The target here is a DUF6894 domain-containing protein from Methylobacteriaceae, possibly one domain of a longer chain. Its sequence: MPRYYFDIDDSISIHDEQGQDFSDSAAAQAEAFRRAAVYGGDPANLEKSGVIVVTVRDGPDSVVVRVRLICQVDDRKPGAGANSGVQGSMPHVA

The binder is a nanobody of 113 residues, numbered straight along the chain rather than by an antibody scheme. The starting design: DVQLQASGGGSVQAGGSLRLSCVASQNISSIDDLGWYRQVPGSQRERVALILFNAISYAGSVEGRFTISRDNAKNSIYLQMNNLKPEDSAVYYCRAMDSREYWGQGTQVTVSS

This is the structural model for those sequences.
Amino acid sequence: MPRYYFDIDDSISIHDEQGQDFSDSAAAQAEAFRRAAVYGGDPANLEKSGVIVVTVRDGPDSVVVRVRLICQVDDRKPGAGANSGVQGSMPHVA
Amino acid sequence: DVQLQASGGGSVQAGGSLRLSCVASQNISSIDDLGWYRQVPGSQRERVALILFNAISYAGSVEGRFTISRDNAKNSIYLQMNNLKPEDSAVYYCRAMDSREYWGQGTQVTVSS
């Protein structure tokens, strides 16, 4: 079975030097989705910008697919001078 | 829920070694995200060493000096710390990420020059 490598990148890089065997690239891609979900479900990994890239390789510089997981946390403090309903309610009217 | 018990901290002179242990209350063989983190007062907690799926990663400041390992039969995670430096002084926390994150209570490491 071919061996695939799963690098994970966010604010830091985690390089997979061991790899894991899969029947084909489709199976490896499915594992990349699973790893992106597991990693992205970790609040420590999404504390900042929340962008995670899982890169599947079948050789040192041979990329098969990239899976990008993007999680955005809406800030209740809108831009300077803006008033918005980010609190989930309308401003009070007297 | 997973409970983690960290131990092995203490005081050591610069250049010395310590081995941290973290024992989990249940089987960790299916946990894909295991690591050691450290924190000094007034700073953010920083990742020191990580086992993530089949990959191991270290903070650059400890690479070549620290080794993370796991023993699934003993439900344990270890951090071997060699050639310790004063800047390694911190409270060290083990962490397991399974459905949600679980933290050990921390163990103090103090390195004197």

Everything below about structure and binding is computed; nothing has been measured at the bench.

In the starting model, the nanobody sits on a helical stretch of the target and a neighboring loop. CDR2 does much of the work. Its Leu52 and Phe53 rest on a greasy patch made by target Ile8, Val38 and Tyr39, with the target's Arg35 alongside Phe53. Next to them, Asn54 hydrogen-bonds to target Asp16 and Arg35 and to the backbone of Gly19, while Ala55 lies against Asp16 and Ser57 against Ile14. Two salt bridges flank this center: binder Asp32 in CDR1 with target Arg34, and binder Arg95 in CDR3 with target Asp42. Binder Asp33 and Glu101 also sit near Asp42, acid facing acid. Each round changes one or two residues of the current lead, and a change stays only if the prediction improves.

The first round pairs Asp32 to Glu with Asn54 to Arg. Asp32 holds the salt bridge to target Arg34, and Asn54 is the CDR2 hydrogen-bonder. Together the swaps are computed to be unfavorable, so the starting design remains the current lead. The model gives no dependable placement for either new side chain. One possible reason is that a long, charged Arg replaces a compact Asn beside the target's own Arg35.

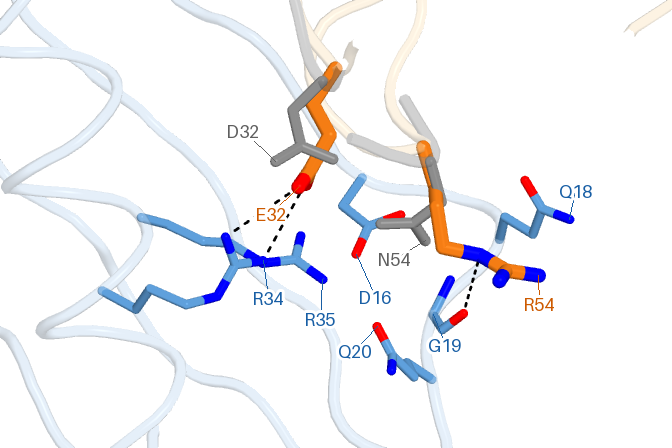
Asn54 to Arg and Asp32 to Glu, with the old side chains in gray, the new ones in orange and target residues including Asp16, Arg34 and Arg35 in blue. In every panel, a dashed line is a polar contact in that particular model; the description keeps to bonds found in a majority of the models.

Next comes Ala55 to Ser, a single swap in CDR2 where the small Ala rests on target Asp16. The modelled interaction gets stronger, and Ser55 is carried forward. Its contacts are light ones, with target Ile14, His15 and Asp16. Ser is nearly as small as Ala but polar, which probably suits a spot beside an acid.

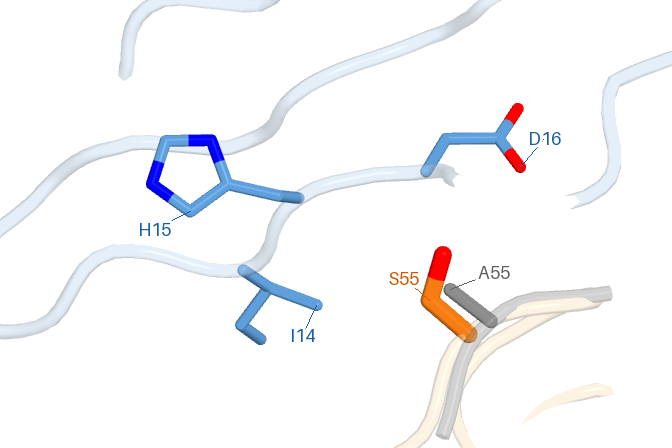
Ala55 to Ser, near target Ile14, His15 and Asp16.

Another round changes both greasy CDR2 residues: Leu52 to Gln and Phe53 to Val. Leu52 touches target Ile8 and Tyr39; Phe53 covers Ile8, Arg35 and Val38. The pair is expected to reduce affinity by a wide margin, and neither is kept. Neither new residue can be placed with confidence. The likely cost is lost greasy surface, since Gln is polar and Val is much smaller than Phe, though the round can't divide the blame.

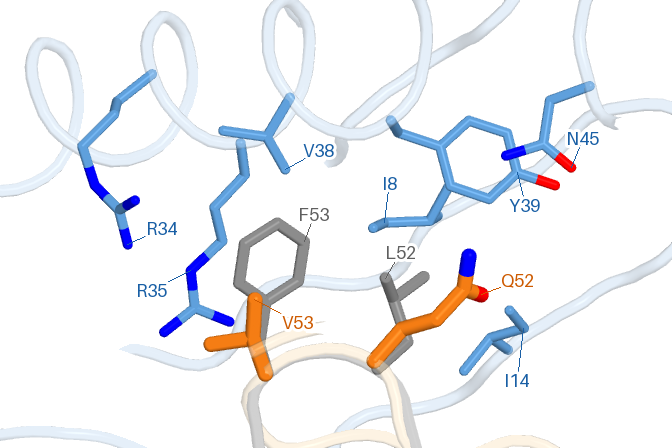
Leu52 to Gln and Phe53 to Val, laid onto the earlier design's pose, near target Ile8, Arg35, Val38 and Tyr39.

Leu52 changes again, this time to Phe, together with Leu50 to Pro. Leu50 only grazes target Ile14, while Leu52 still sits on Ile8 and Tyr39. This combination is computed to be strongly unfavorable, and the current lead stands. The new contacts are too uncertain to read. Pro restricts the backbone, which may disturb the loop, but the larger Phe could equally be at fault.

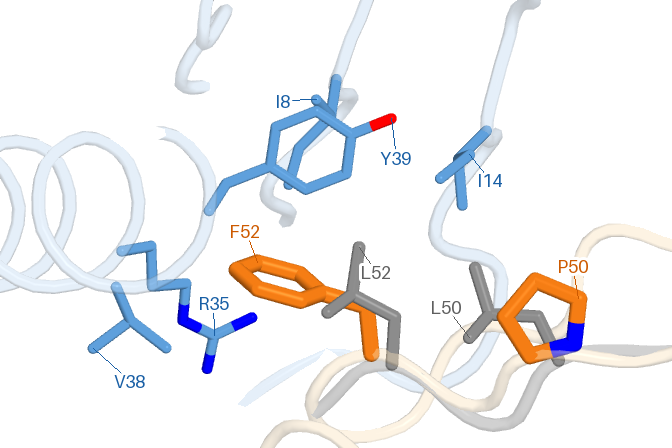
Leu52 to Phe and Leu50 to Pro, near target Ile8, Ile14, Val38 and Tyr39.

Ile31 to Phe tests a CDR1 residue with no steady contact to the target. The modelled interaction gets weaker, and Ile31 stays. Phe31 finds no steady contact either, yet Asn54 over in CDR2 loses its hydrogen bonds to target Asp16 and Arg35. The bulkier ring may be shifting the binder indirectly, but the contacts don't show how.

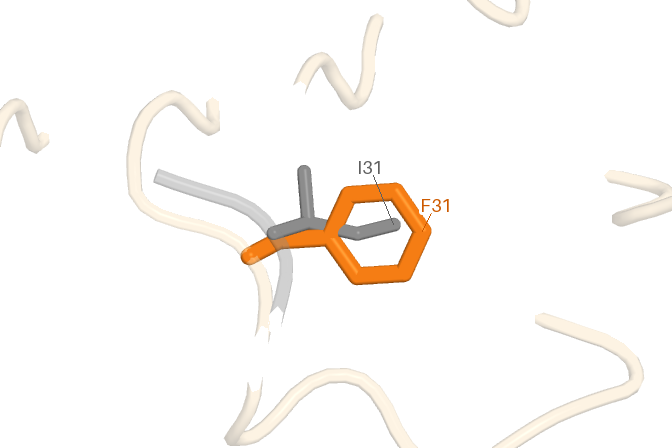
Ile31 to Phe in CDR1, with no target residue close enough to be drawn.

Position 55 returns with Ser55 to Arg. In the current lead, Ser55 lightly touches target Ile14, His15 and Asp16. A positive charge near an acid sounds promising, but the swap is expected to reduce affinity sharply, and Ser55 stays. Arg55 has no reliable position in the model. Its size is the probable problem where a small residue had fitted.

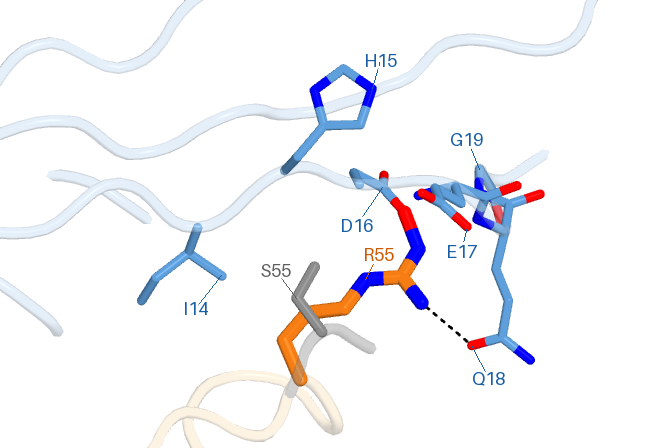
Ser55 to Arg, near target Ile14, His15, Asp16 and Gln18.

Asp32 to Glu gets a second hearing, now alongside Leu50 to Met. Asp32 pairs with target Arg34, and Leu50 just reaches Ile14. This time the modelled interaction gets stronger, and both swaps join the current lead. Glu32 keeps the salt bridge to Arg34, although it also comes near the target's acidic Glu31; Met50 still only brushes Ile14. Both swaps preserve the basic chemistry, charge in one case and greasiness in the other, but the contacts don't say which one helps.

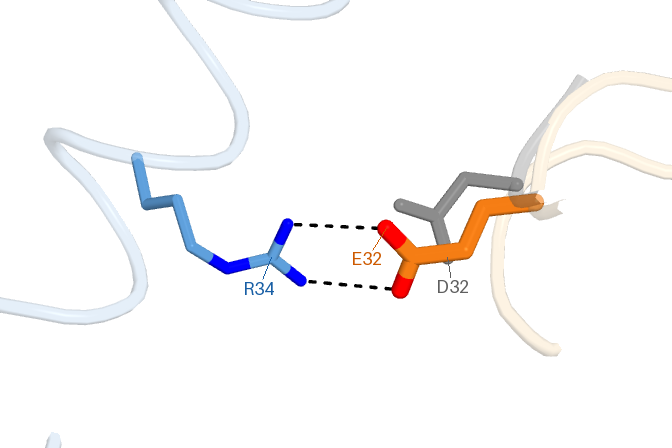
Asp32 to Glu, facing target Arg34.

Leu52 to Tyr is tried alone, with Leu52 now resting on target Tyr39. The prediction falls a long way, and Leu52 is retained. On paper Tyr52 looks busy: it touches Ile8 and Tyr39 and hydrogen-bonds to the backbone of Arg35. Meanwhile, neighboring Phe53 loses Ile8 and leans on Arg34 instead. The larger ring probably crowds Phe53, so the added contacts don't pay for the disruption.

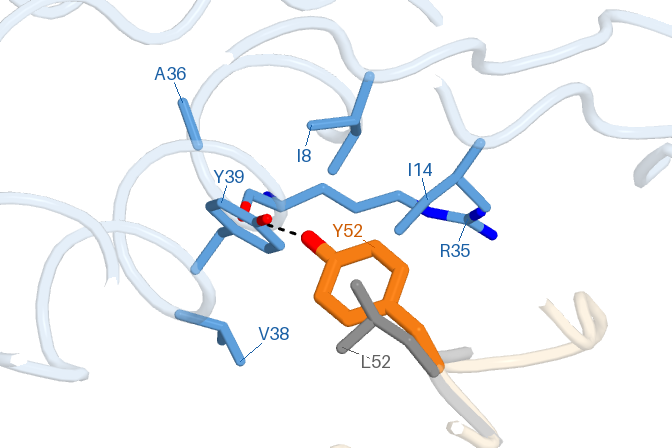
Leu52 to Tyr, near target Ile8, Arg35 and Tyr39.

Two swaps now meet around target Asp42: Asp33 to His and Arg95 to His. Asp33 sets a negative charge near that acid, while Arg95 forms a salt bridge with it. The double change is computed to be heavily unfavorable, and both original residues stay. His33 does gain hydrogen bonds to Asp42 and Asn45, and binder Arg47 gains one to Tyr39, but His95 barely reaches Asp42. Losing Arg's firm positive charge is a plausible cause, and easing the acid-acid clash doesn't make up for it.

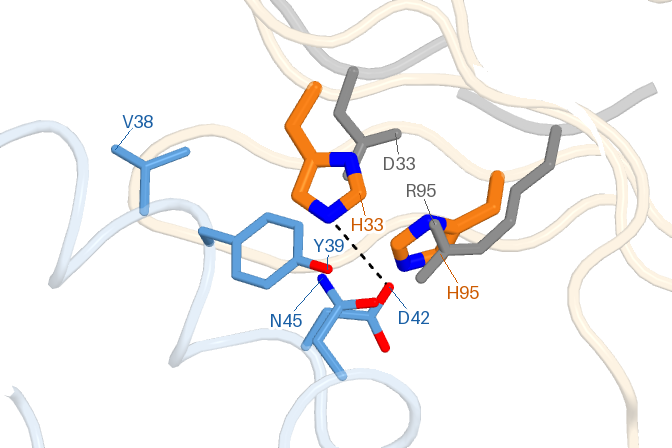
Asp33 to His and Arg95 to His, near target Tyr39, Asp42 and Asn45.

Both salt bridges are at stake in the next round, with Glu32 to Tyr and Arg95 to Tyr. Glu32 pairs with target Arg34, and Arg95 with target Asp42. Affinity is expected to drop steeply, so the current lead keeps its charged pair. The model can't settle either Tyr. Tyr is neutral and can't replace either charge, which likely explains at least part of the loss.

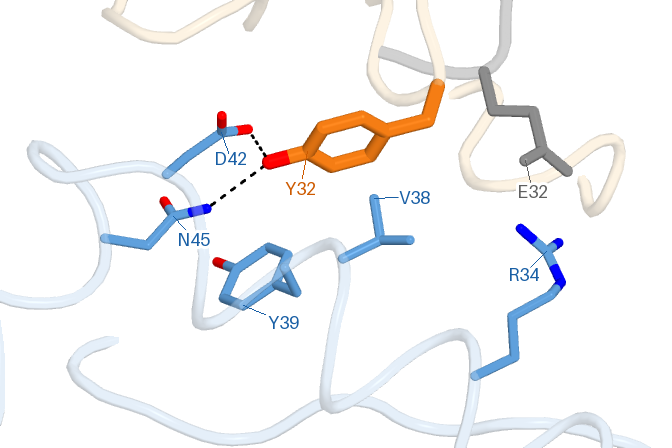
Glu32 to Tyr, near target Arg34, Tyr39 and Asp42.

Met50 to Ser is combined with Asn54 to Gln. Met50 grazes target Ile14; Asn54 hydrogen-bonds to Asp16 and Arg35. The modelled interaction gets much weaker, and neither swap is carried forward. Ser50 has no steady contact, and Gln54 rests on Gln18 instead of keeping the old hydrogen bonds. Gln has the same amide group as Asn on a longer chain, so length alone may be enough to spoil the fit.

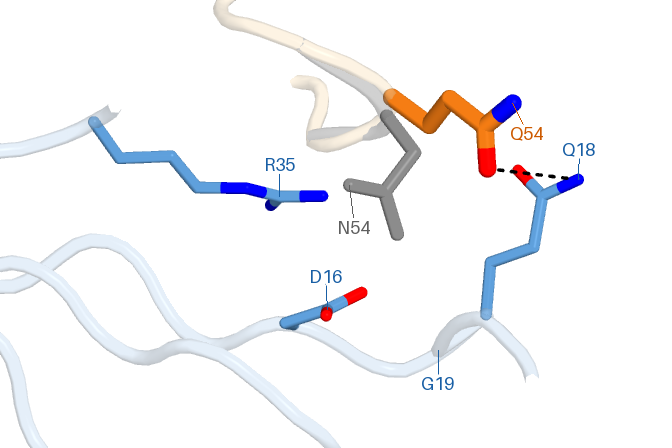
Asn54 to Gln, near target Asp16, Gln18, Gly19 and Arg35.

Glu32 to Arg comes with Phe53 to Tyr. Glu32 holds target Arg34, and Phe53 covers Ile8, Arg35 and Val38. The result is a large predicted loss, and both swaps are dropped. Neither new side chain is placed reliably. Arg32 would set positive against positive at Arg34, a likely source of trouble, while the part played by Tyr53 remains open.

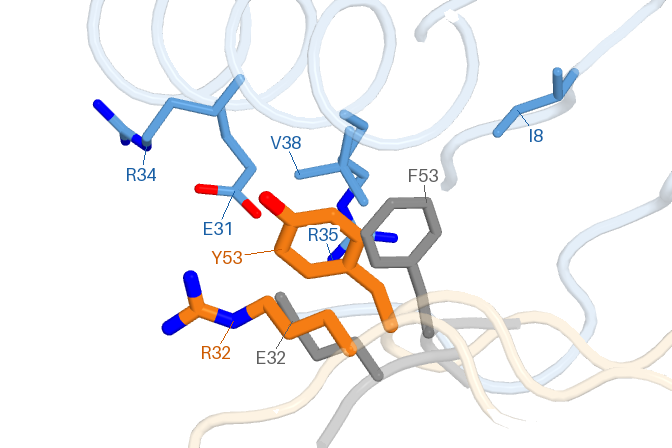
Phe53 to Tyr and Glu32 to Arg, near target Ile8, Arg34, Arg35 and Val38.

Leu52 to Met is a gentler test of the residue resting on target Tyr39. The computed binding is essentially unchanged, and Leu52 remains in the current lead. Met52 touches Tyr39 just as Leu did. Both are greasy and similar in size, which fits the even result.

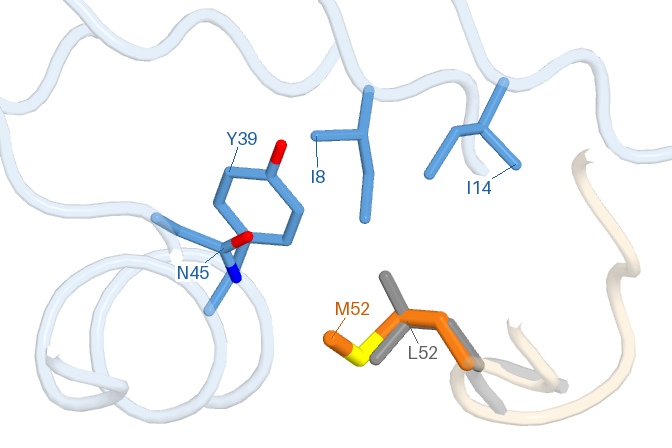
Leu52 to Met, near target Ile8 and Tyr39.

Another round undoes two earlier changes at once: Glu32 to Asp and Ser55 to Ala. Glu32 bridges to target Arg34, and Ser55 lightly touches Ile14, His15 and Asp16. The reversal is computed to be unfavorable, so Glu32 and Ser55 stay. Asp32 still makes the salt bridge and no longer crowds target Glu31, while Ala55 rests on Asp16. The contacts look healthy enough, and they don't explain the drop.

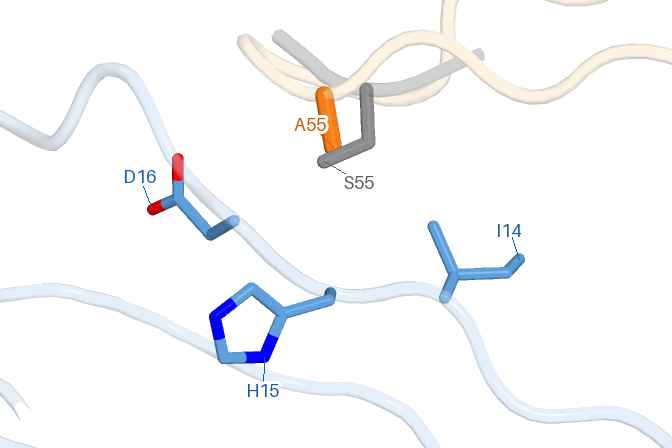
Ser55 to Ala, near target Ile14, His15 and Asp16.

Asn54 to His is paired with Met97 to Val. Asn54 hydrogen-bonds to target Asp16 and Arg35, and Met97 in CDR3 lies against Asp42. The pair is expected to reduce affinity severely, and the current lead is unchanged. His54 hydrogen-bonds to Gln20 instead, while Val97 keeps its contact with Asp42. The lost Asn54 bonds are the more visible change, though Val97 isn't cleared.

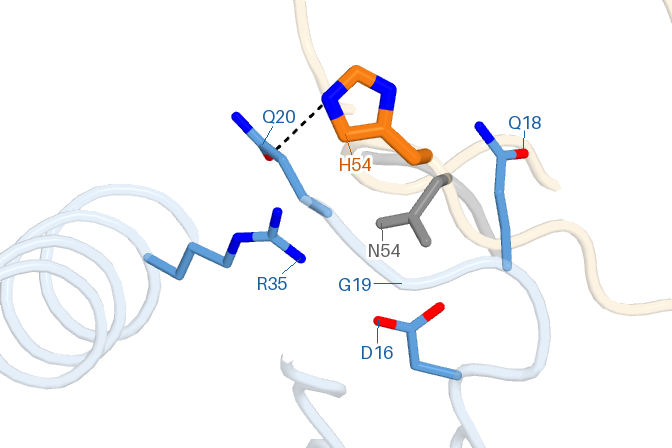
Asn54 to His, near target Asp16, Gln20 and Arg35.

Phe53 to Leu and Arg95 to Ser arrive together. Phe53 covers target Ile8, Arg35 and Val38; Arg95 makes the salt bridge with Asp42. Predicted binding weakens greatly, and both originals are kept. No trustworthy contacts emerge for the new residues. Ser can't supply Arg's charge, and Leu lacks Phe's aromatic ring, so either could contribute.

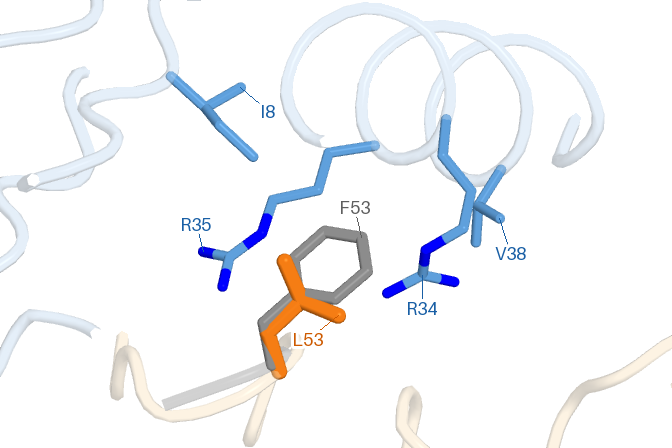
Phe53 to Leu, laid onto the earlier design's pose, near target Ile8, Arg35 and Val38.

Leu52 to Val is joined by Ser55 to Tyr. Leu52 rests on target Tyr39, and Ser55 brushes Ile14, His15 and Asp16. The modelled interaction gets far weaker, and neither swap is adopted. Both new side chains lack a dependable pose. Tyr55 brings bulk to a place held by a small residue, a likely cost, while Val52 can't be judged separately.

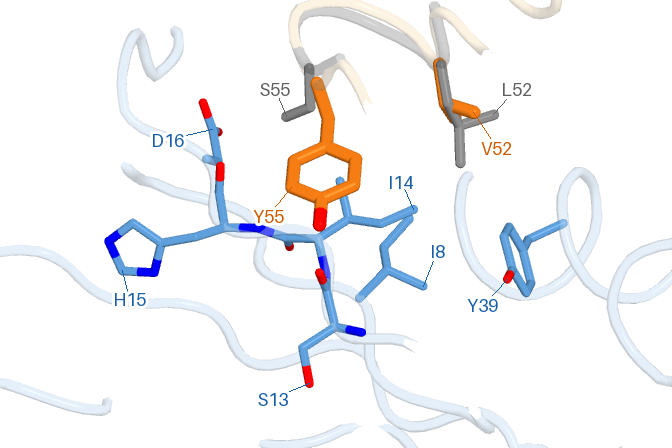
Ser55 to Tyr and Leu52 to Val, laid onto the earlier design's pose, near target Ile14, Asp16 and Tyr39.

Leu52 to Ile goes in with Ile56 to Lys. Leu52 sits on target Tyr39, and Ile56 has no steady contact. The pair is computed to be favorable, and both swaps enter the current lead. Ile52 touches Ile14 as well as Tyr39, and Lys56 just reaches Ile14. Ile keeps the greasy character of Leu, which suits these neighbors, but the gain can't be assigned to either swap alone.

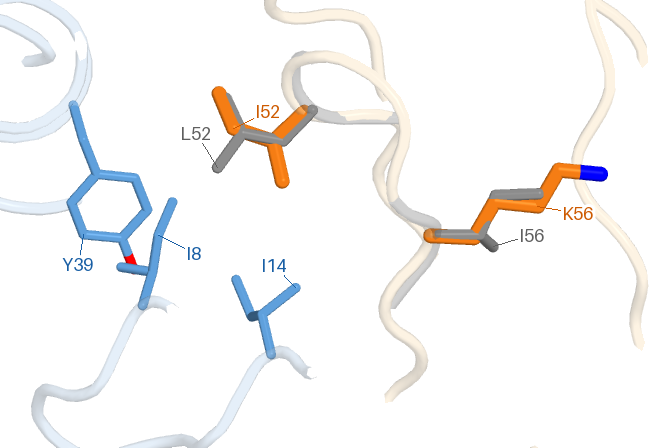
Leu52 to Ile and Ile56 to Lys, near target Ile8, Ile14 and Tyr39.

That leaves the best design of the run, carrying Glu32, Met50, Ile52, Ser55 and Lys56, and predicted to bind far better than the start: DVQLQASGGGSVQAGGSLRLSCVASQNISSIEDLGWYRQVPGSQRERVAMIIFNSKSYAGSVEGRFTISRDNAKNSIYLQMNNLKPEDSAVYYCRAMDSREYWGQGTQVTVSS

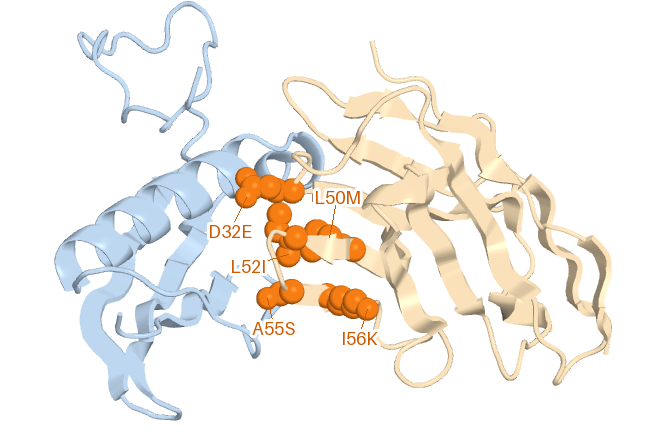
The whole final complex, target in pale blue and binder in pale orange, with the side chains that differ from the start shown as orange spheres.

What does this target want from a binder? The predictions favor a greasy center in CDR2. Position 52 does well with a mid-sized aliphatic side chain: Leu and Met come out even, and Ile appears in the best design. Tyr fails there on its own, and Gln, Phe and Val fail in company. Phe53 should stay, resting on target Ile8, Arg35 and Val38; Val, Tyr and Leu all sit in losing pairs.

Beside that center, Asn54 looks finely matched to target Asp16, Arg35 and Gly19. Arg, Gln and His each come with a loss, though always alongside another swap. Position 55 wants something small, with Ser predicted to beat Ala, and Arg to be much worse.

At the edges, charge matters. An acid at position 32 answers target Arg34, and Glu features in the best design, although Asp makes the same bridge. Arg95 answers target Asp42, and every neutral or weakly basic stand-in belongs to a heavily losing pair. The predictions therefore advise keeping both salt bridges, avoiding bulk at 55, and not counting contacts alone: Tyr52 gains several and still loses. Met50 and Lys56 ride along in winning pairs, so their own value is unsettled.